# Nanobody substitutions against an aminoglycoside phosphotransferase domain-containing protein

The target was an aminoglycoside phosphotransferase domain-containing protein from Actinomycetes, or possibly one domain of it.

Target sequence: MNLAELARVLELIGIAPQVLALGGHADYSWCVEQAADGSWEVYWLERGNKNSLVRLNTETDACHQLLGRLAYSQLLAGAIRPASAPTS

Starting nanobody, numbered sequentially along the chain: QVQLVETGGGLVQPGGSLRLSCTASGFNFENYIMNWVRQAPGKGLEWLSGISLGGLYTSYADSVKGRFTISRDNAKNTLYLQMNSLQPDDTAVYFCARSLIYRITPNPGYLDYWGQGTQVTVSS

Modelled complex:
Amino acid sequence: MNLAELARVLELIGIAPQVLALGGHADYSWCVEQAADGSWEVYWLERGNKNSLVRLNTETDACHQLLGRLAYSQLLAGAIRPASAPTS
Amino acid sequence: QVQLVETGGGLVQPGGSLRLSCTASGFNFENYIMNWVRQAPGKGLEWLSGISLGGLYTSYADSVKGRFTISRDNAKNTLYLQMNSLQPDDTAVYFCARSLIYRITPNPGYLDYWGQGTQVTVSS
């Protein structure tokens, strides 16, 4: 999973692009970017502070980390509904 | 090479409508947030609208909300701006622009590639 694929999935699960900065950083946003040492950082930026910071080795792991956090939050908030039972 | 080409500008009477198009090449258009920005004579840049990758999220400046509609056709690599109820104050050069990162923001500083622009003139 790369940043473009992550962006598509986050759009589908109801995460507004106004609270995201994928490939960079912005205040009051969930950020995913590659640091100078080559590691991938996932964090919430607020007034210059990196909150809930996680460092990962790969773009794929960083994308999965943020997706997992936000998908879980959307499920708890009821923004993602349970799948319908199969009609068979 | 990234290229954005705006078309559809022209002269229109007050109250009229125009539809602008922006054809993209040199990058995977469907992976980028796209934007419209305008510059009126003697004025600074004014961000107008942005649209998410799949078009599910759109945002508008208050000055155009309700009159302008942004849309995209990813199969044609084309961004659109439908402009209704045009007034003389809408006279400007209109640019399409690609976002630097995945974010919709009214700050034009986050836009990395711009078209050459198309002139829209609303005569009173």

Every structure and binding outcome here was computed, and none was measured.

## CDR2 and CDR3 at the target's helix and strands

In the modelled complex, the L56D candidate bound less favorably than the starting design. In CDR2, L56 had rested against target E11 and hydrogen-bonded to it through the backbone. The candidate could not be placed reliably, perhaps because aspartate put a negative charge beside that glutamate.

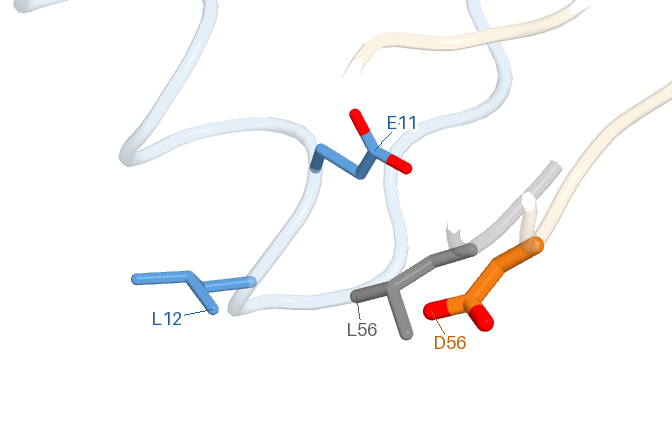
L56D beside target E11 and L12, with the old side chain gray, the new one orange and target residues blue. Dashes in these pictures mark polar contacts in a single prediction; the text goes by what most predictions agree on, which may be fewer bonds.

The predicted grip of the R103V candidate loosened sharply. In CDR3, R103 had hydrogen-bonded to target S29 and the backbone of Q18 and L20, while touching A26. Valine gave no dependable pose and was probably too short and nonpolar to replace those bonds.

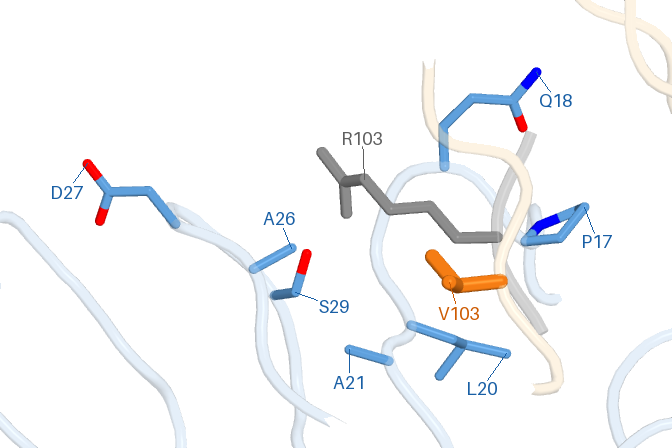
R103V near target Q18, L20, A26 and S29.

Predicted binding after L53D was greatly reduced. In CDR2, L53 had touched A7 on the target's helix and made a backbone hydrogen bond to E11. No trustworthy pose emerged with aspartate, whose charge may have been repelled by target E11.

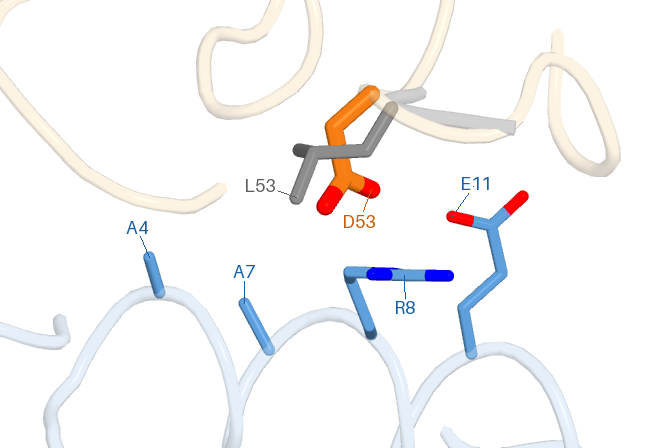
L53D laid onto the earlier design's pose, near target A4, A7, R8 and E11.

In the computed complex, the R103K candidate bound far more favorably than the start and became the working design. Lysine kept the hydrogen bonds to target Q18 and S29 and the contact with A26. It gave up the bond to target L20, lying against L20 and A21 instead. Its slimmer tip may have fitted this site better than arginine's broad guanidinium, while still supplying reach and a hydrogen-bond donor.

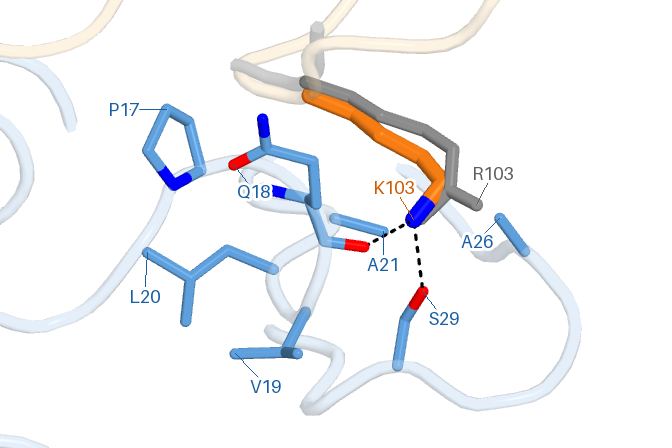
R103K among target Q18, L20, A21, A26 and S29.

The modelled grip of the L56G candidate was much looser than the working design's. Glycine kept the backbone bond to target E11 but lost the side-chain contact. Elsewhere, binder Y57 gained contact with target I15, and binder Y110 lost its bond to target H25. Together with L56D, this suggested that leucine's nonpolar bulk helped cover target E11 or steady CDR2.

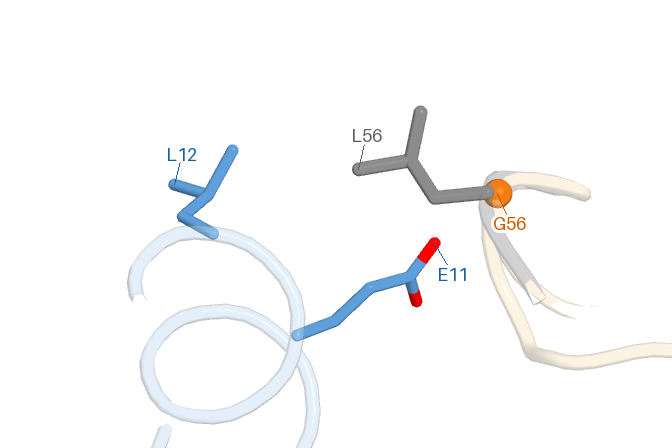
L56G beside target E11 and L12.

## CDR1 and CDR3 along the target's loops

Computed binding after I33T fell steeply. In CDR1, I33 had only grazed target P17, and threonine made no lasting target contact. Binder Y102 shifted from target P17 and L20 toward L3 and A4, and binder I101 lost target G23. Isoleucine may therefore have acted indirectly, supporting the position of CDR3.

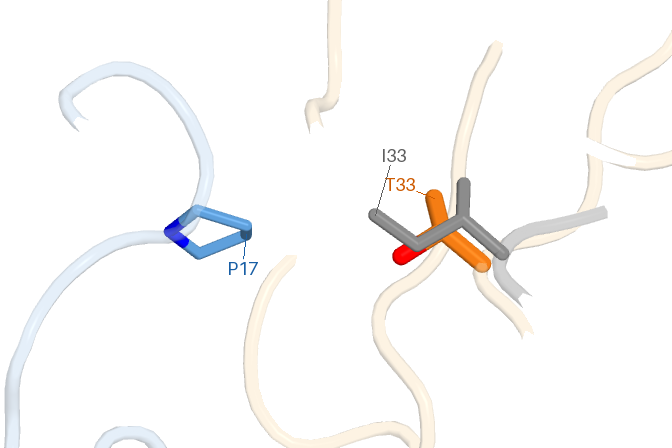
I33T near target P17.

In the predicted complex, the Y110R candidate bound less favorably than the working design. Both residues at this CDR3 position hydrogen-bonded to the backbone of target H25, and binder I101 even gained contact with target G24. The contacts did not explain the decline.

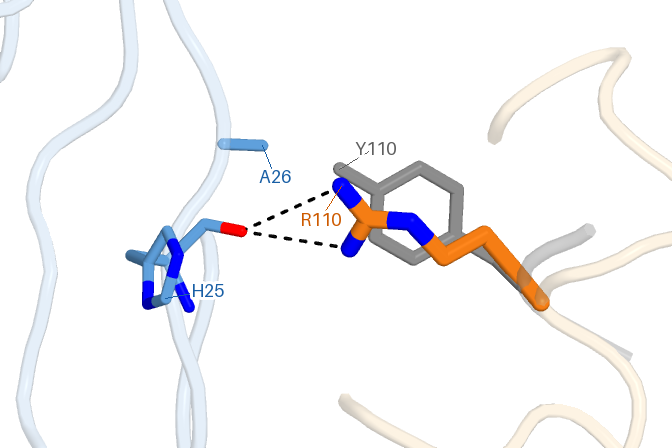
Y110R beside target H25 and A26.

The expected grip of the I101S candidate loosened greatly. In CDR3, I101 had lain against target A21 and G23, whereas serine left the binding position uncertain. Those small target residues probably needed a larger side chain to cover them.

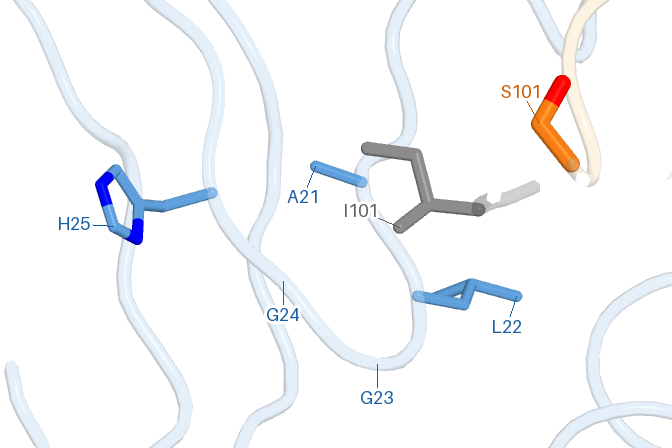
I101S along target A21 through H25.

## The helix face and the loop edges

Predicted binding after G54L improved, and the substitution joined R103K in the working design. Glycine had offered only a backbone hydrogen bond to target E11. Leucine preserved it and extended from CDR2 onto R8, E11 and L12 of the target's helix, while binder Y57 gained target I15. The benefit plausibly came from burying the target's leucine and the hydrocarbon stems of its charged neighbors.

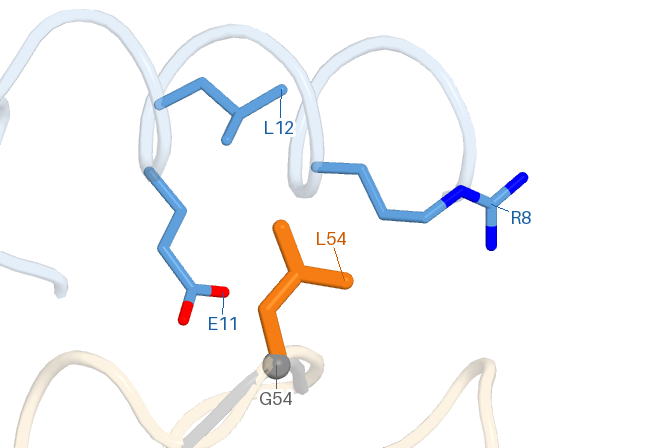
G54L beside target R8, E11 and L12.

In the modelled complex, the N107D candidate bound about as favorably as the working design and was not kept. Neither residue at this CDR3 position touched the target consistently, which probably made the added charge unimportant.

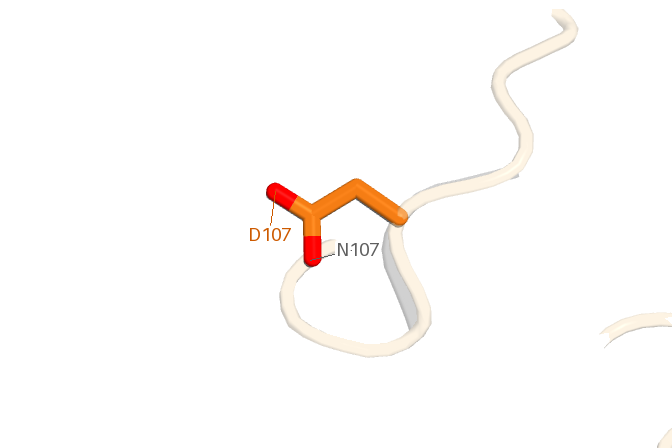
N107D, with no target residue close enough to be drawn.

The computed grip of the Y57M candidate tightened, and the substitution was carried forward. In CDR2, tyrosine had touched target E11 and the loop from G14 to P17, hydrogen-bonding to the G14 backbone. Methionine touched only target G14, I15 and P17, without that bond. Its flexible, nonpolar chain may have followed the loop more comfortably, though the contacts alone did not explain the gain.

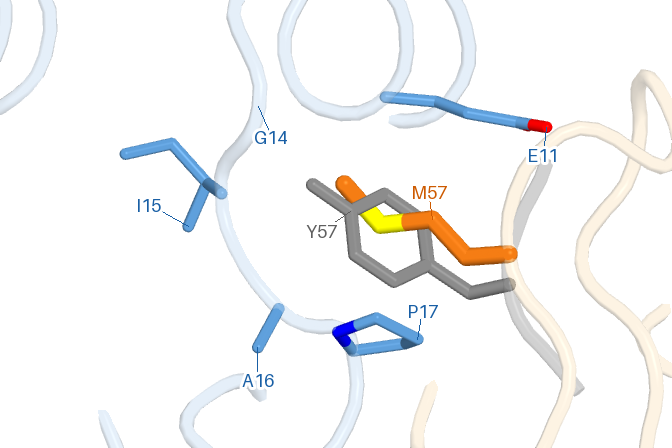
Y57M near target E11 and the loop from G14 to P17.

Modelled binding after L53F was essentially unchanged, so leucine stayed. In the working design, L53 now leaned on target R8. Phenylalanine kept that contact and the backbone bond to target E11 and added A4 and A7, but binder N31 lost target A4. These changes may have offset each other.

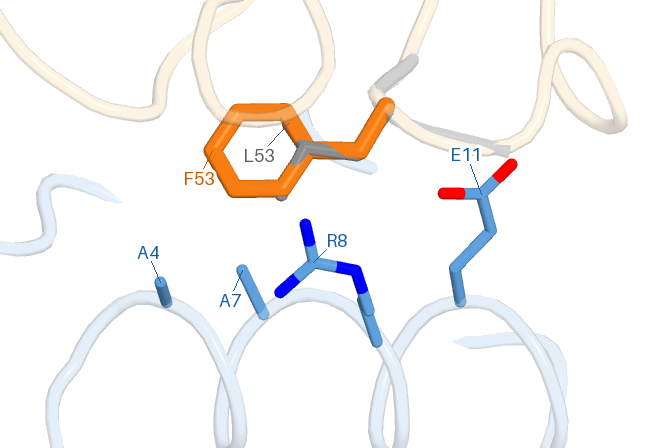
L53F beside target A4, A7, R8 and E11.

In the predicted complex, the K103R candidate bound less favorably than the working design. Arginine retained lysine's contacts and added a hydrogen bond to the backbone of target L20, so the contacts did not account for the loss. Lysine had now been preferred in two backgrounds, suggesting that fit mattered more than the extra bond.

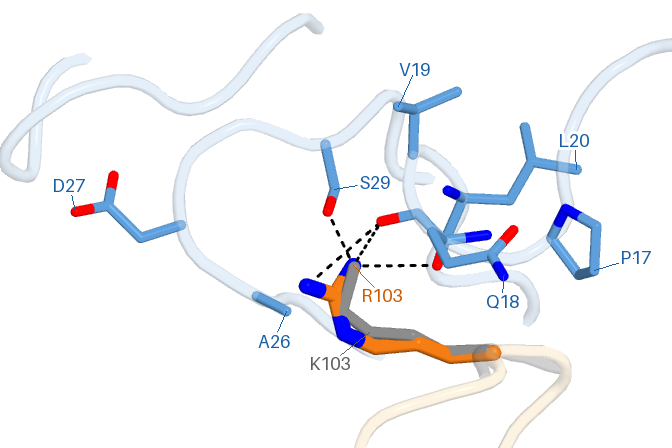
K103R among target Q18, L20, A26 and S29.

The predicted grip of the L53S candidate neither tightened nor loosened appreciably, and leucine again stayed. Serine only brushed target R8 and E11, without leucine's backbone bond. Binder M57 gained target E11, while binder Y102 lost target P17. Since both phenylalanine and serine were tolerated, the earlier L53D penalty probably reflected charge more than size.

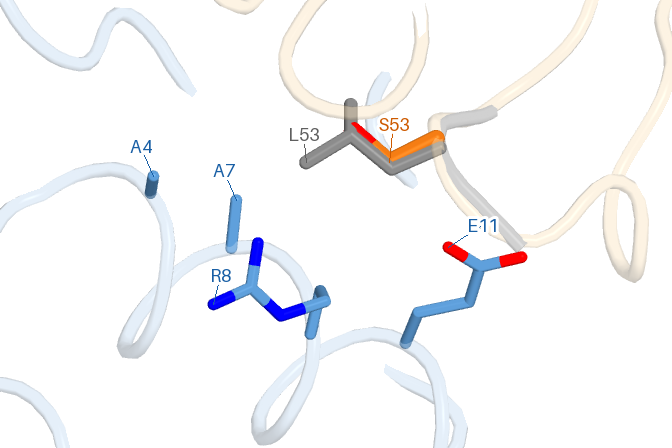
L53S beside target A4, A7, R8 and E11.

## Around target E11 and P17

Computed binding after S52Y was sharply reduced. In CDR2, serine had hydrogen-bonded to target E11, whereas tyrosine touched target A7, E11 and P17 without that bond. Binder M57, I101 and Y102 lost target I15, A21 and P17, respectively. Despite new contacts from binder L53 and M57, the ring seemed to crowd a site suited to a small polar residue.

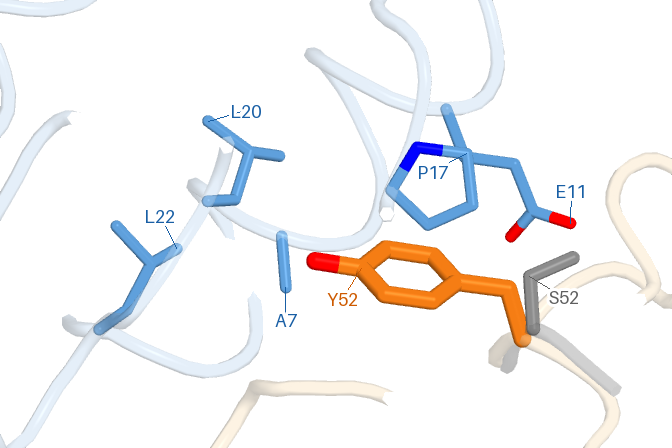
S52Y among target A7, E11, P17, L20 and L22.

In the modelled complex, the I33W candidate bound far less favorably than the working design. Tryptophan met target P17 more fully than isoleucine had, but packing was lost between binder S52, M57 and I101 and target E11, I15 and A21, respectively. Alongside I33T, this suggested a need for a medium-sized hydrophobic residue that supported the neighboring loops.

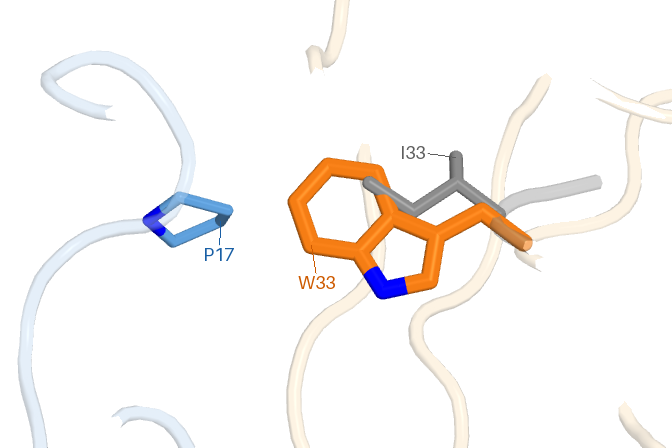
I33W near target P17.

## CDR3 along target P17 to A26

The expected grip of the I101R candidate loosened. Arginine kept contact with target A21, exchanged G23 for G24 and formed a backbone bond with L22. Binder Y102 lost its own bond to target L22 and moved from P17 and L20 toward L3 and A4. Arginine's long stem may have covered the site better than serine could, while still disturbing the loop's alignment.

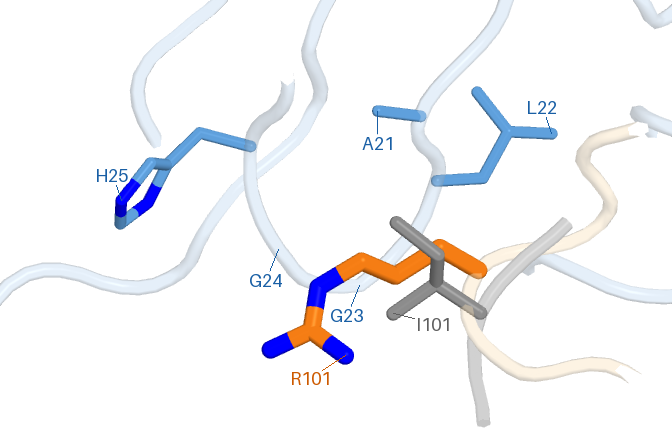
I101R along target A21 through H25.

Predicted binding after Y110W was reduced. In this working design, tyrosine rested on target A26, and tryptophan did the same. As with Y110R, the contacts left the preference for tyrosine unexplained.

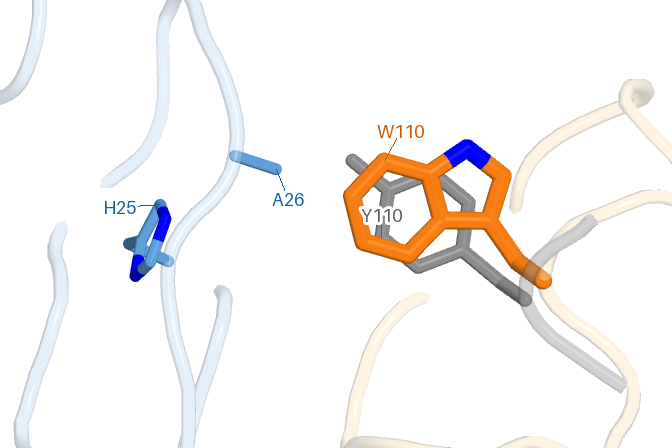
Y110W beside target H25 and A26.

In the computed complex, the I104T candidate bound far less favorably than the working design. Threonine kept isoleucine's backbone bond to target P17 and its contacts with P17 and Q18, and binder M57 gained target A16. No lost contact explained the drop, although a smaller, more polar side chain may have covered the proline ring poorly.

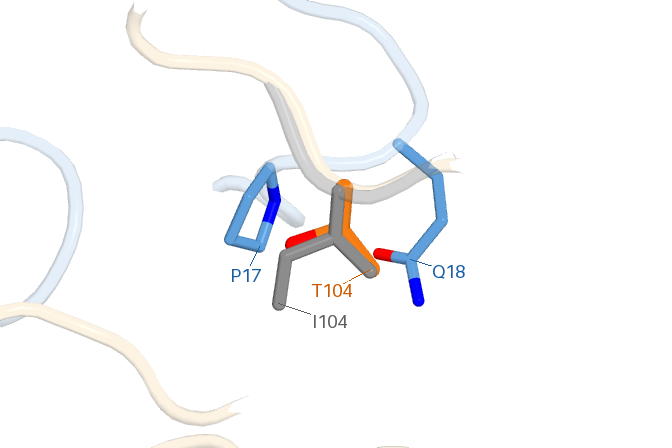
I104T beside target P17 and Q18.

## The whole interface

The best design carried G54L/Y57M/R103K. It was predicted to bind far more favorably than the start, with a confidently modelled interface.

Final sequence: QVQLVETGGGLVQPGGSLRLSCTASGFNFENYIMNWVRQAPGKGLEWLSGISLLGLMTSYADSVKGRFTISRDNAKNTLYLQMNSLQPDDTAVYFCARSLIYKITPNPGYLDYWGQGTQVTVSS

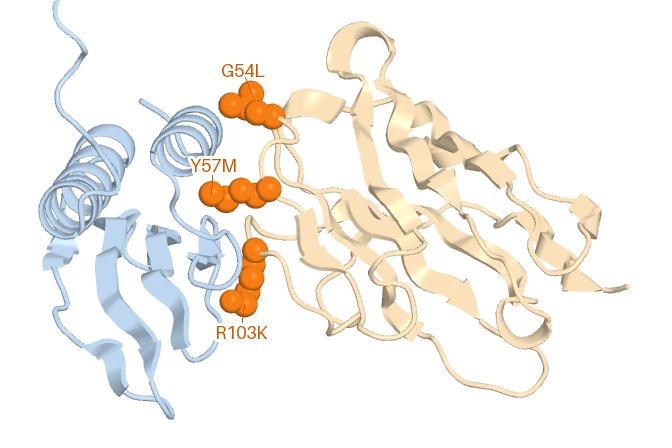
The final complex, with the target pale blue, the binder pale orange and the G54L/Y57M/R103K side chains as orange spheres.

The predictions favored a binder whose CDR2 surrounded target E11 with hydrogen bonds from a small polar S52 and the backbone of residues 53 to 56. Leucines at binder positions 54 and 56 suited the helix, and methionine at 57 suited the adjoining loop.

In CDR3, they favored hydrophobic isoleucines at 101 and 104, and a long, slim lysine at 103 reaching target Q18 and S29. Binder Y102, never substituted, bridged the helix and strand and paired with the backbone of target L22. Binder I33 and Y110 were preferred despite their modest contacts.

The predictions disfavored aspartate at binder positions 53 and 56, glycine at 56, bulky rings at 33 and 52, smaller side chains at 33, 101, 103 and 104, and arginine at 101, 103 and 110. Position 53 otherwise accepted both a large and a small residue, and 107 accepted aspartate.